# Side-chain changes in a minibinder against a bacterial antibiotic biosynthesis monooxygenase

An arginine projecting from a helix marks the binding site on the target, a bacterial antibiotic biosynthesis monooxygenase. A 63-residue minibinder surrounds it with hydrogen bonds, packing contacts and an opposing charge. All structures and binding effects described here are computed, not measured.

Target sequence: MAFALIARWVARDGEQEAVLAALGALAEPSRAEPGCLQWEAHRDLDDHRAFVLYERYRDREAYEAHLASAHFERYARGDALDRLERRERQMLEPLGL

Starting binder sequence: MPRLSAAQKRRILRALRRVRRIKRERRMSPGDAAVFDQMADARRLLGRSVEDDSDESIEAALR

Here is the predicted structure of the unmutated complex.
Amino acid sequence: MAFALIARWVARDGEQEAVLAALGALAEPSRAEPGCLQWEAHRDLDDHRAFVLYERYRDREAYEAHLASAHFERYARGDALDRLERRERQMLEPLGL
Amino acid sequence: MPRLSAAQKRRILRALRRVRRIKRERRMSPGDAAVFDQMADARRLLGRSVEDDSDESIEAALR
Repeated sequence: MAFALIARWVARDGEQEAVLAALGALAEPSRAEPGCLQWEAHRDLDDHRAFVLYERYRDREAYEAHLASAHFERYARGDALDRLERRERQMLEPLGL
Repeated sequence: MPRLSAAQKRRILRALRRVRRIKRERRMSPGDAAVFDQMADARRLLGRSVEDDSDESIEAALR
């Protein structure tokens, strides 16, 4: 069953351009994952420190493979995540409408 | 916890030290790219939840 999420990453003051660069480095490898159906990053128009990711995976196992990937380890755990003042994630079931 | 050899534990601890240095210095040296592959493998080997982003939890599991 398809699996989706919205993630919100809010950078600490002064860290937002580094977070943007890390998101840029994540994009191609994430989209290249066999189970990744969609990976899109957005900057919040009202708060330039905030980024919103919409991600869709073939199933939960595909999402877990993304989290276990070397690019997530390198660019998220090894870089962007430590620059955030807060992060939120909402798991979603696509309704197919 | 899986039983690890002393050599496996030493490799994982070395990778953790390198990751911490990379984060502290906010730059990579030549040869550091592979350390993130090593960290991903370590999380898998130790059976860590893929949603546990903590480096400290990996270090604790090796003690």

That arginine, target Arg77, forms a salt bridge with binder Asp53 and hydrogen bonds with binder Lys23 and the backbone of binder Val50. Nearby, Phe36, Met39 and Arg43 of the binder's second helix lie against target Glu73. Each variant is made from and compared with the reference, the best design so far, which is initially the starting binder.

## Methionine 39 to glutamate and valine 50 to histidine

Changing binder methionine 39 to glutamate and valine 50 to histidine is predicted to weaken binding greatly. In the reference, Met39 rests against target Glu73, and the loop residue Val50 against target Glu64 and Leu67. The variant cannot be placed reliably on the target. Glutamate may repel Glu73, and histidine may fit poorly in the valine's space, but their effects cannot be separated.

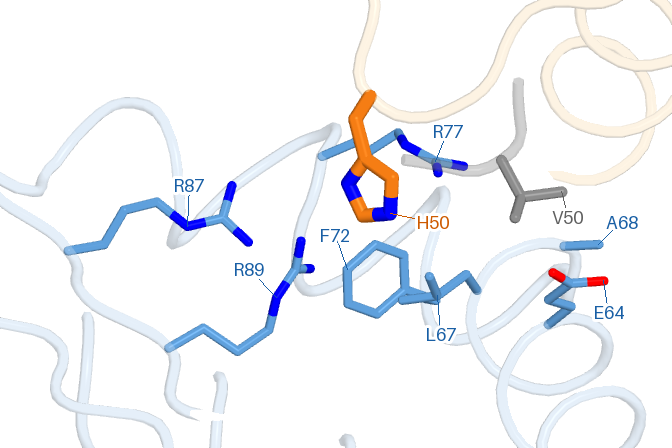
Valine 50 to histidine, overlaid on the reference pose near target Glu64, Leu67 and Arg77, with the old side chain gray, the new one orange and target residues blue. In every panel, a dashed line is a polar contact in that particular model; the description keeps to bonds found in a majority of the models.

## Aspartate 37 to alanine

With binder aspartate 37 changed to alanine, the variant comes out behind in the prediction. Asp37, in the second helix, only grazes target Ala70, yet the position of the alanine variant on the target is uncertain. So marginal a contact does not explain the loss.

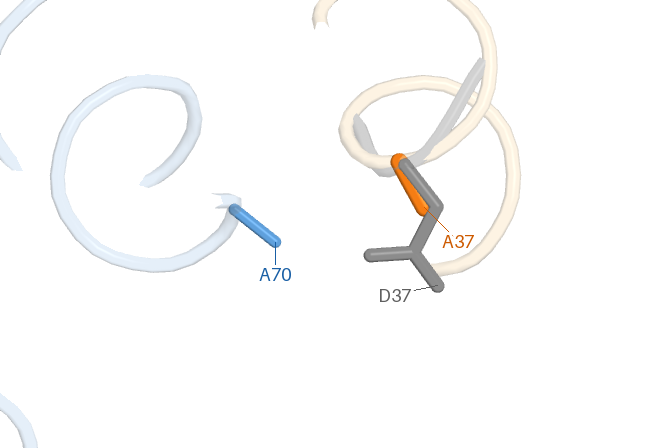
Aspartate 37 to alanine, overlaid on the reference pose beside target Ala70.

## Methionine 39 to valine

The predicted effect of changing binder methionine 39 to valine is negative. Met39 lies along target Glu73, while the variant has no dependable binding geometry. Valine is shorter and branches close to the backbone, so it may both fall short of Glu73 and suit the helix less well.

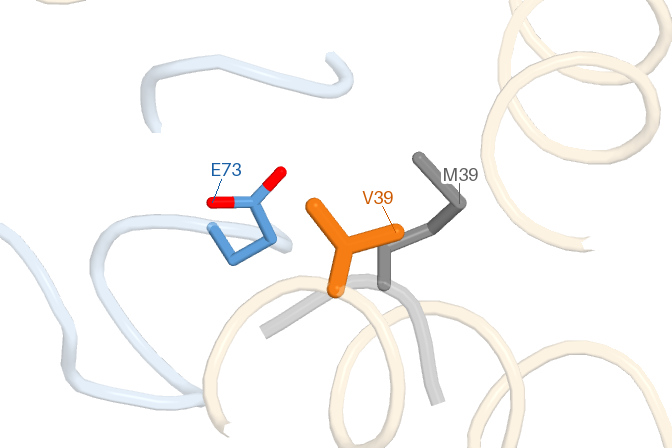
Methionine 39 to valine, with target Glu73.

## Arginine 48 to leucine

Changing binder arginine 48 to leucine is expected to enhance affinity, and this variant becomes the reference. Neither side chain at this loop position keeps a steady contact with the target, so the interface offers no direct explanation. An effect on loop shape or overall charge is possible.

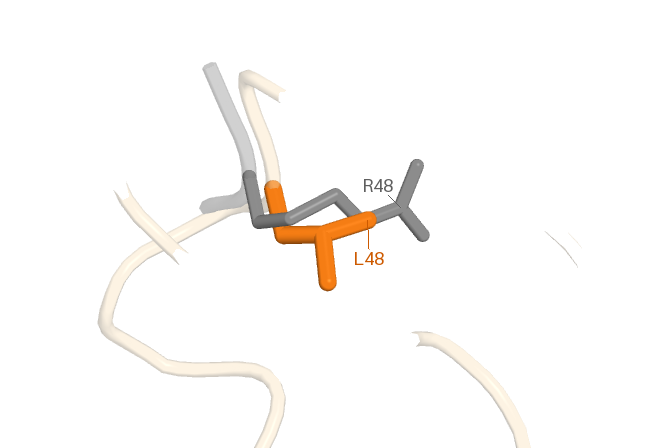
Arginine 48 to leucine, with no target residue near enough to be drawn.

## Aspartate 37 to alanine alongside Leu48

In the binder carrying Leu48, aspartate 37 to alanine comes out ahead in the prediction and is carried forward. Like the aspartate, Ala37 only brushes target Ala70, so contacts do not account for the gain. The same change is unfavorable with Arg48, which suggests that its value depends on the rest of the binder and not simply on alanine's preference for helices.

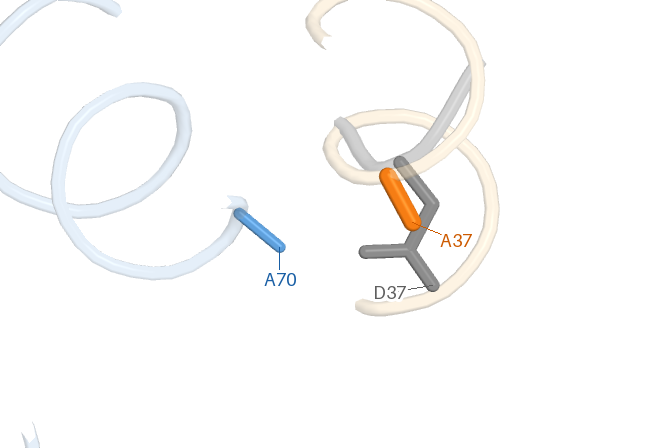
Aspartate 37 to alanine, with target Ala70.

## Arginine 26 to valine

A change of binder arginine 26 to valine is far inferior by the score. Arg26, in the loop after the first helix, forms a salt bridge with target Glu15, although it also sits near the like charge of target Arg83. No reliable complex emerges with valine. A short, nonpolar side chain cannot pair with Glu15, and that loss probably outweighs any relief from repulsion.

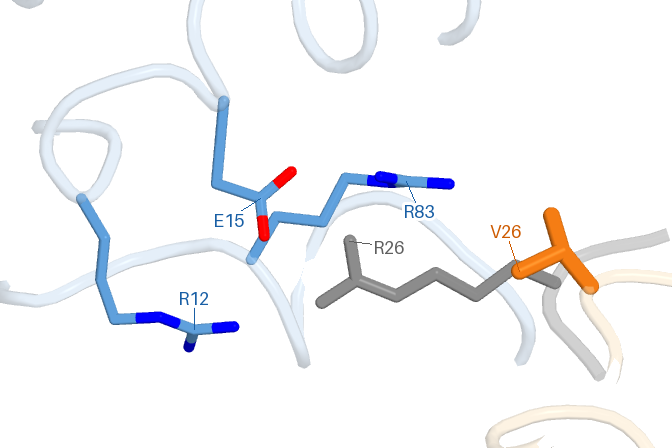
Arginine 26 to valine, overlaid on the reference pose near target Arg12, Glu15 and Arg83.

## Alanine 37 to glutamine

Changing binder alanine 37 to glutamine leaves predicted binding about the same, and the reference keeps alanine. The longer side chain settles against target Ala70, which alanine scarcely reaches. Added contact at this spot appears to bring little net benefit.

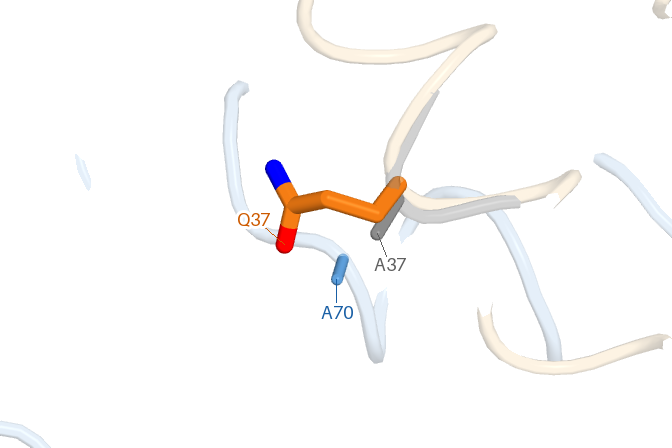
Alanine 37 to glutamine, with target Ala70.

## Phenylalanine 36 to asparagine

Changing binder phenylalanine 36 to asparagine is expected to reduce affinity sharply. The reference's aromatic ring covers target Glu73, Arg74 and Gly78, whereas the variant finds no well-defined position. Glycine leaves room on a helix surface, and the neighboring charged residues have nonpolar stems. Asparagine is probably too small and polar to cover such a patch.

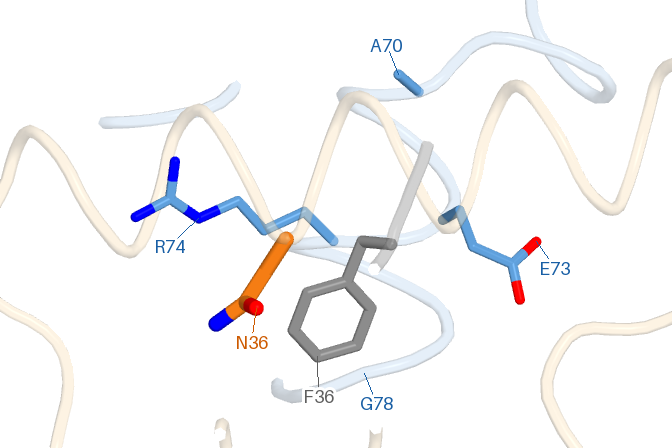
Phenylalanine 36 to asparagine, overlaid on the reference pose near target Glu73, Arg74 and Gly78.

## Glutamate 51 to glutamine and aspartate 53 to glutamate

Together, binder glutamate 51 to glutamine and aspartate 53 to glutamate have a strongly negative predicted effect. In the reference loop, Glu51 forms salt bridges with target Arg60 and Arg89. Binder Asp53 pairs with target Arg77 and Arg87 and also lies against target Leu81. The variant's placement is unresolved. Glutamine removes a charge from this arginine-rich region, and the longer glutamate may misplace another; either or both could be responsible.

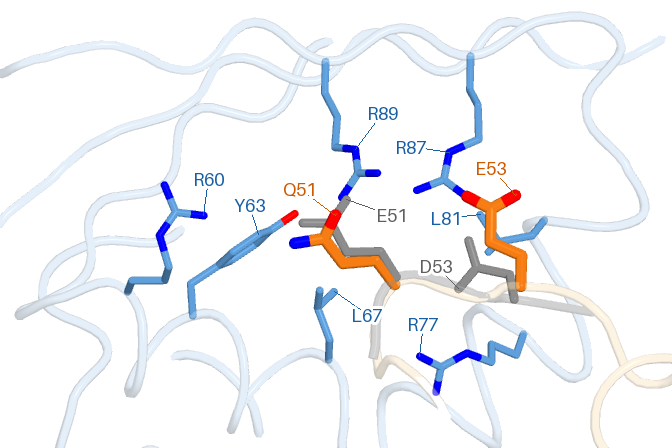
Glutamate 51 to glutamine and aspartate 53 to glutamate, with target Arg60, Arg77, Leu81, Arg87 and Arg89.

## Arginine 43 to tyrosine

With binder arginine 43 changed to tyrosine, the variant falls far behind in the prediction. Arg43 lies against target Glu73 and Arg77, forming a salt bridge with the former despite the like charge of the latter. The tyrosine variant does not dock convincingly, plausibly because a rigid, neutral ring cannot replace that ion pair.

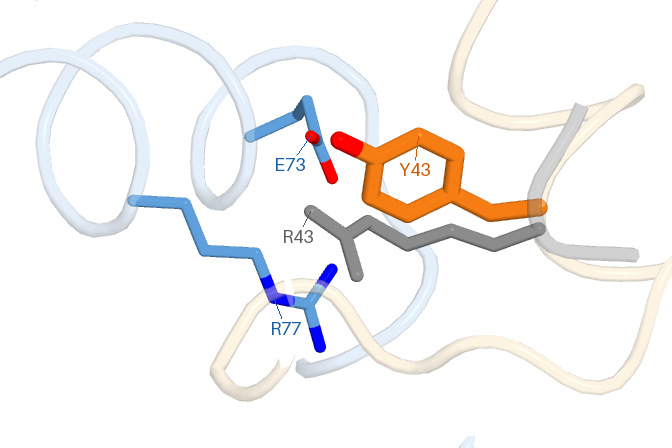
Arginine 43 to tyrosine, overlaid on the reference pose near target Glu73 and Arg77.

## Aspartate 52 to proline

Changing binder aspartate 52 to proline is predicted to weaken binding severely. Asp52 makes only glancing contact with target Arg77, yet the variant lacks a trustworthy bound arrangement. Proline restricts the backbone and removes its amide hydrogen, so it may distort the loop that presents binder Val50, Glu51 and Asp53.

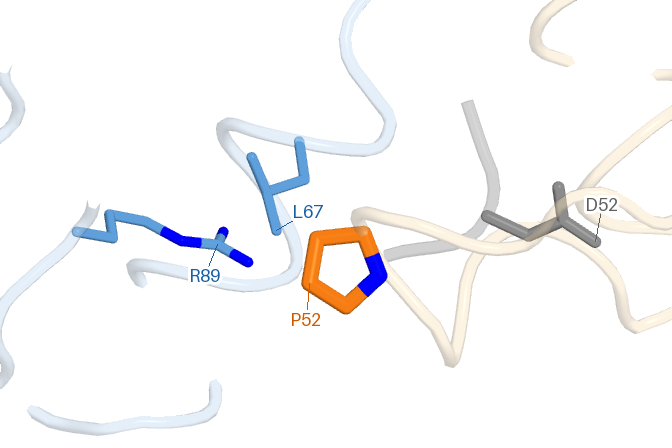
Aspartate 52 to proline, overlaid on the reference pose near target Leu67 and Arg89.

## Aspartate 41 to glutamate and aspartate 55 to leucine

The variant combining binder aspartate 41 to glutamate and aspartate 55 to leucine is superior by the score and becomes the reference. Position 41, in the second helix, has no lasting target contact before or after. Asp55, in the third helix, sits near the like charge of target Glu73, while Leu55 makes no steady contact. Relief of repulsion is a reasonable explanation, although neither change is tested alone.

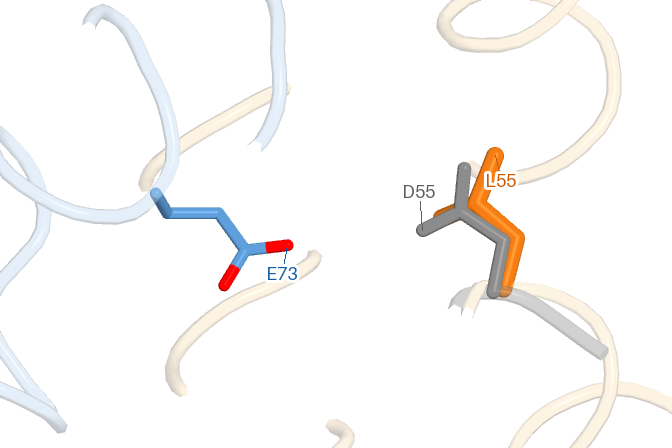
Aspartate 55 to leucine, with target Glu73.

## Arginine 43 to lysine and glutamate 51 to glutamine

A large drop in affinity is expected on changing binder arginine 43 to lysine and glutamate 51 to glutamine. In the reference, Arg43 pairs with target Glu73 and Glu51 with target Arg89; the variant has no secure placement. Lysine keeps the charge but lacks arginine's reach and flat end group, while glutamine cannot form a salt bridge. Both variants containing Gln51 fare badly, but neither isolates it.

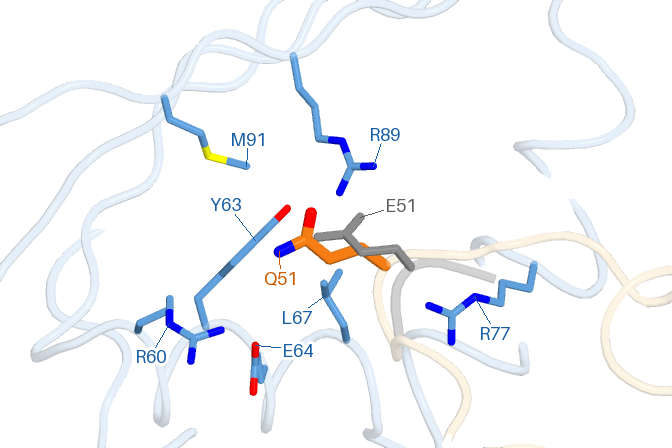
Glutamate 51 to glutamine, with target residues including Arg60, Tyr63 and Arg89.

## Alanine 40 to arginine

Changing binder alanine 40 to arginine has a strongly negative predicted effect. Ala40, in the second helix, sits against target Glu73. Arginine keeps that contact, extends to target Ser69 and Ala70, and forms a hydrogen bond with the backbone of target Ala68. Elsewhere, binder Lys23 gains packing against target Asp82, while the backbone of binder Ser29 loses its hydrogen bond to target Arg74. The added contacts do not explain the loss, though a bulky, charged residue may be costly to accommodate here.

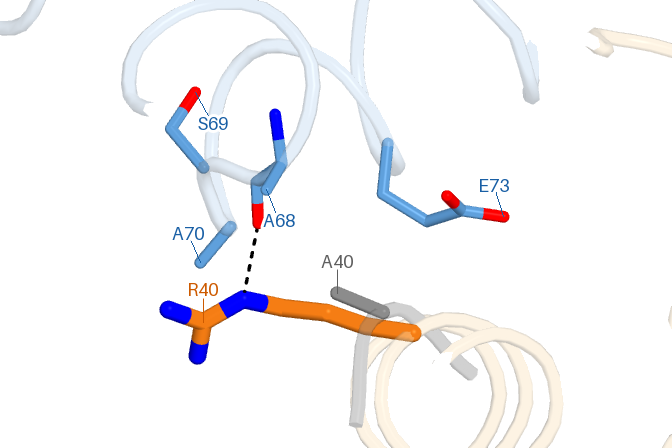
Alanine 40 to arginine, with target Ala68, Ser69, Ala70 and Glu73.

## Phenylalanine 36 to tryptophan

Binder phenylalanine 36 to tryptophan comes out about level in the prediction, so phenylalanine stays. Both rings cover target Glu73, Arg74 and Gly78, suggesting that either aromatic suits the patch. Binder Lys23 gains packing against target Asp82, while binder Ser29 loses its hydrogen bond to Arg74 and binder Ala40 its contact with Glu73. Losing the Ser29 bond is therefore unlikely to explain the Arg40 result by itself.

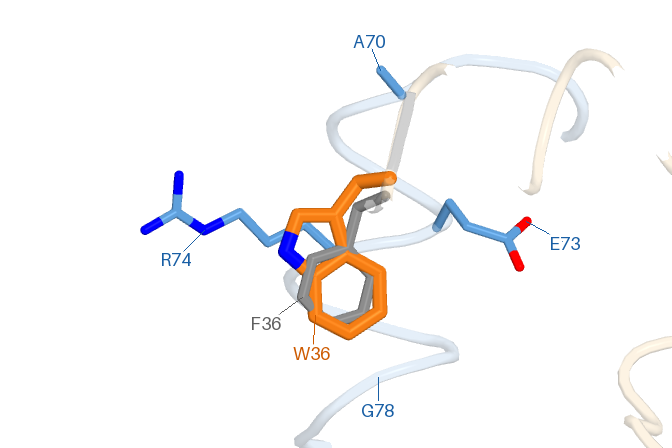
Phenylalanine 36 to tryptophan, with target Glu73, Arg74 and Gly78.

## Proline 30 to leucine and phenylalanine 36 to glutamate

Changing binder proline 30 to leucine and phenylalanine 36 to glutamate is predicted to weaken binding greatly. Pro30, at the start of the second helix, only skims target Arg74, whereas Phe36 covers target Glu73, Arg74 and Gly78. No credible bound position is found for the variant. Replacing the ring with a negative charge beside Glu73 is a likely cause, consistent with the asparagine result, but Leu30 may also contribute.

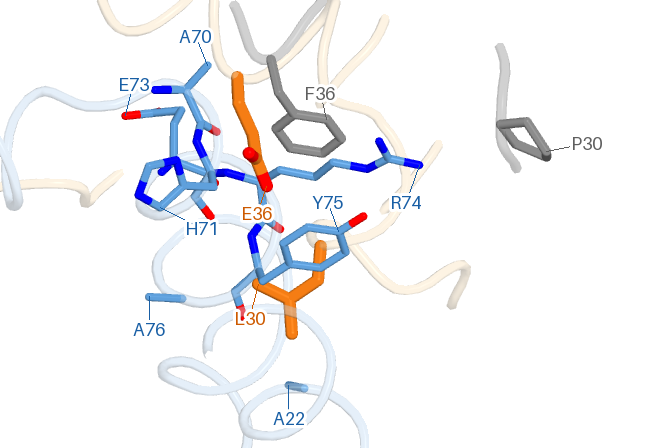
Proline 30 to leucine and phenylalanine 36 to glutamate, overlaid on the reference pose near target Ala70, Glu73 and Arg74.

## The resulting design and what the target wants

The best design overall carries aspartate 37 to alanine, aspartate 41 to glutamate, arginine 48 to leucine and aspartate 55 to leucine. It comes out far ahead of the starting binder in the prediction, and its interface is modelled with confidence.

Final binder sequence: MPRLSAAQKRRILRALRRVRRIKRERRMSPGDAAVFAQMAEARRLLGLSVEDDSLESIEAALR

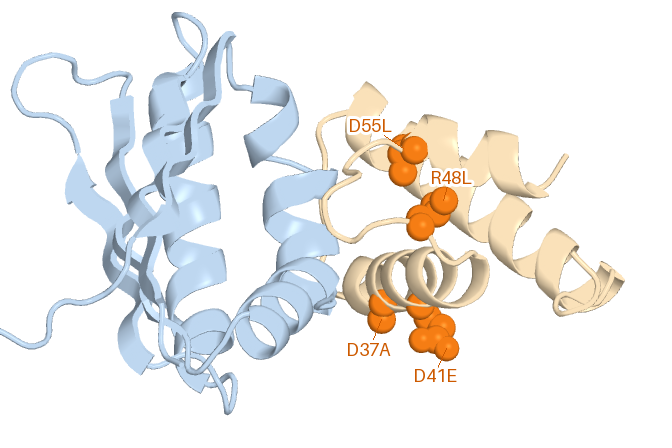
The whole final complex, with the target pale blue, the binder pale orange and side chains that differ from the start as orange spheres.

The predictions favor an aromatic ring at binder position 36 over target Glu73, Arg74 and Gly78, with methionine at 39, a small residue at 40 and arginine at 43 around Glu73. They also favor binder Arg26 opposite target Glu15. In the binder loop, they support keeping nonpolar Val50 against target Leu67 and acidic Glu51 and Asp53 facing target Arg89, Arg77 and Arg87, although that evidence comes from paired changes. Binder Lys23 pairs with target Asp82 but is never varied.

The predictions disfavor polar replacements for the ring, loss of the salt bridges, arginine at 40 and proline at 52. The favorable changes all lie at positions with little or no direct target contact, where removing a like charge may help and where the effect of one change can depend on another.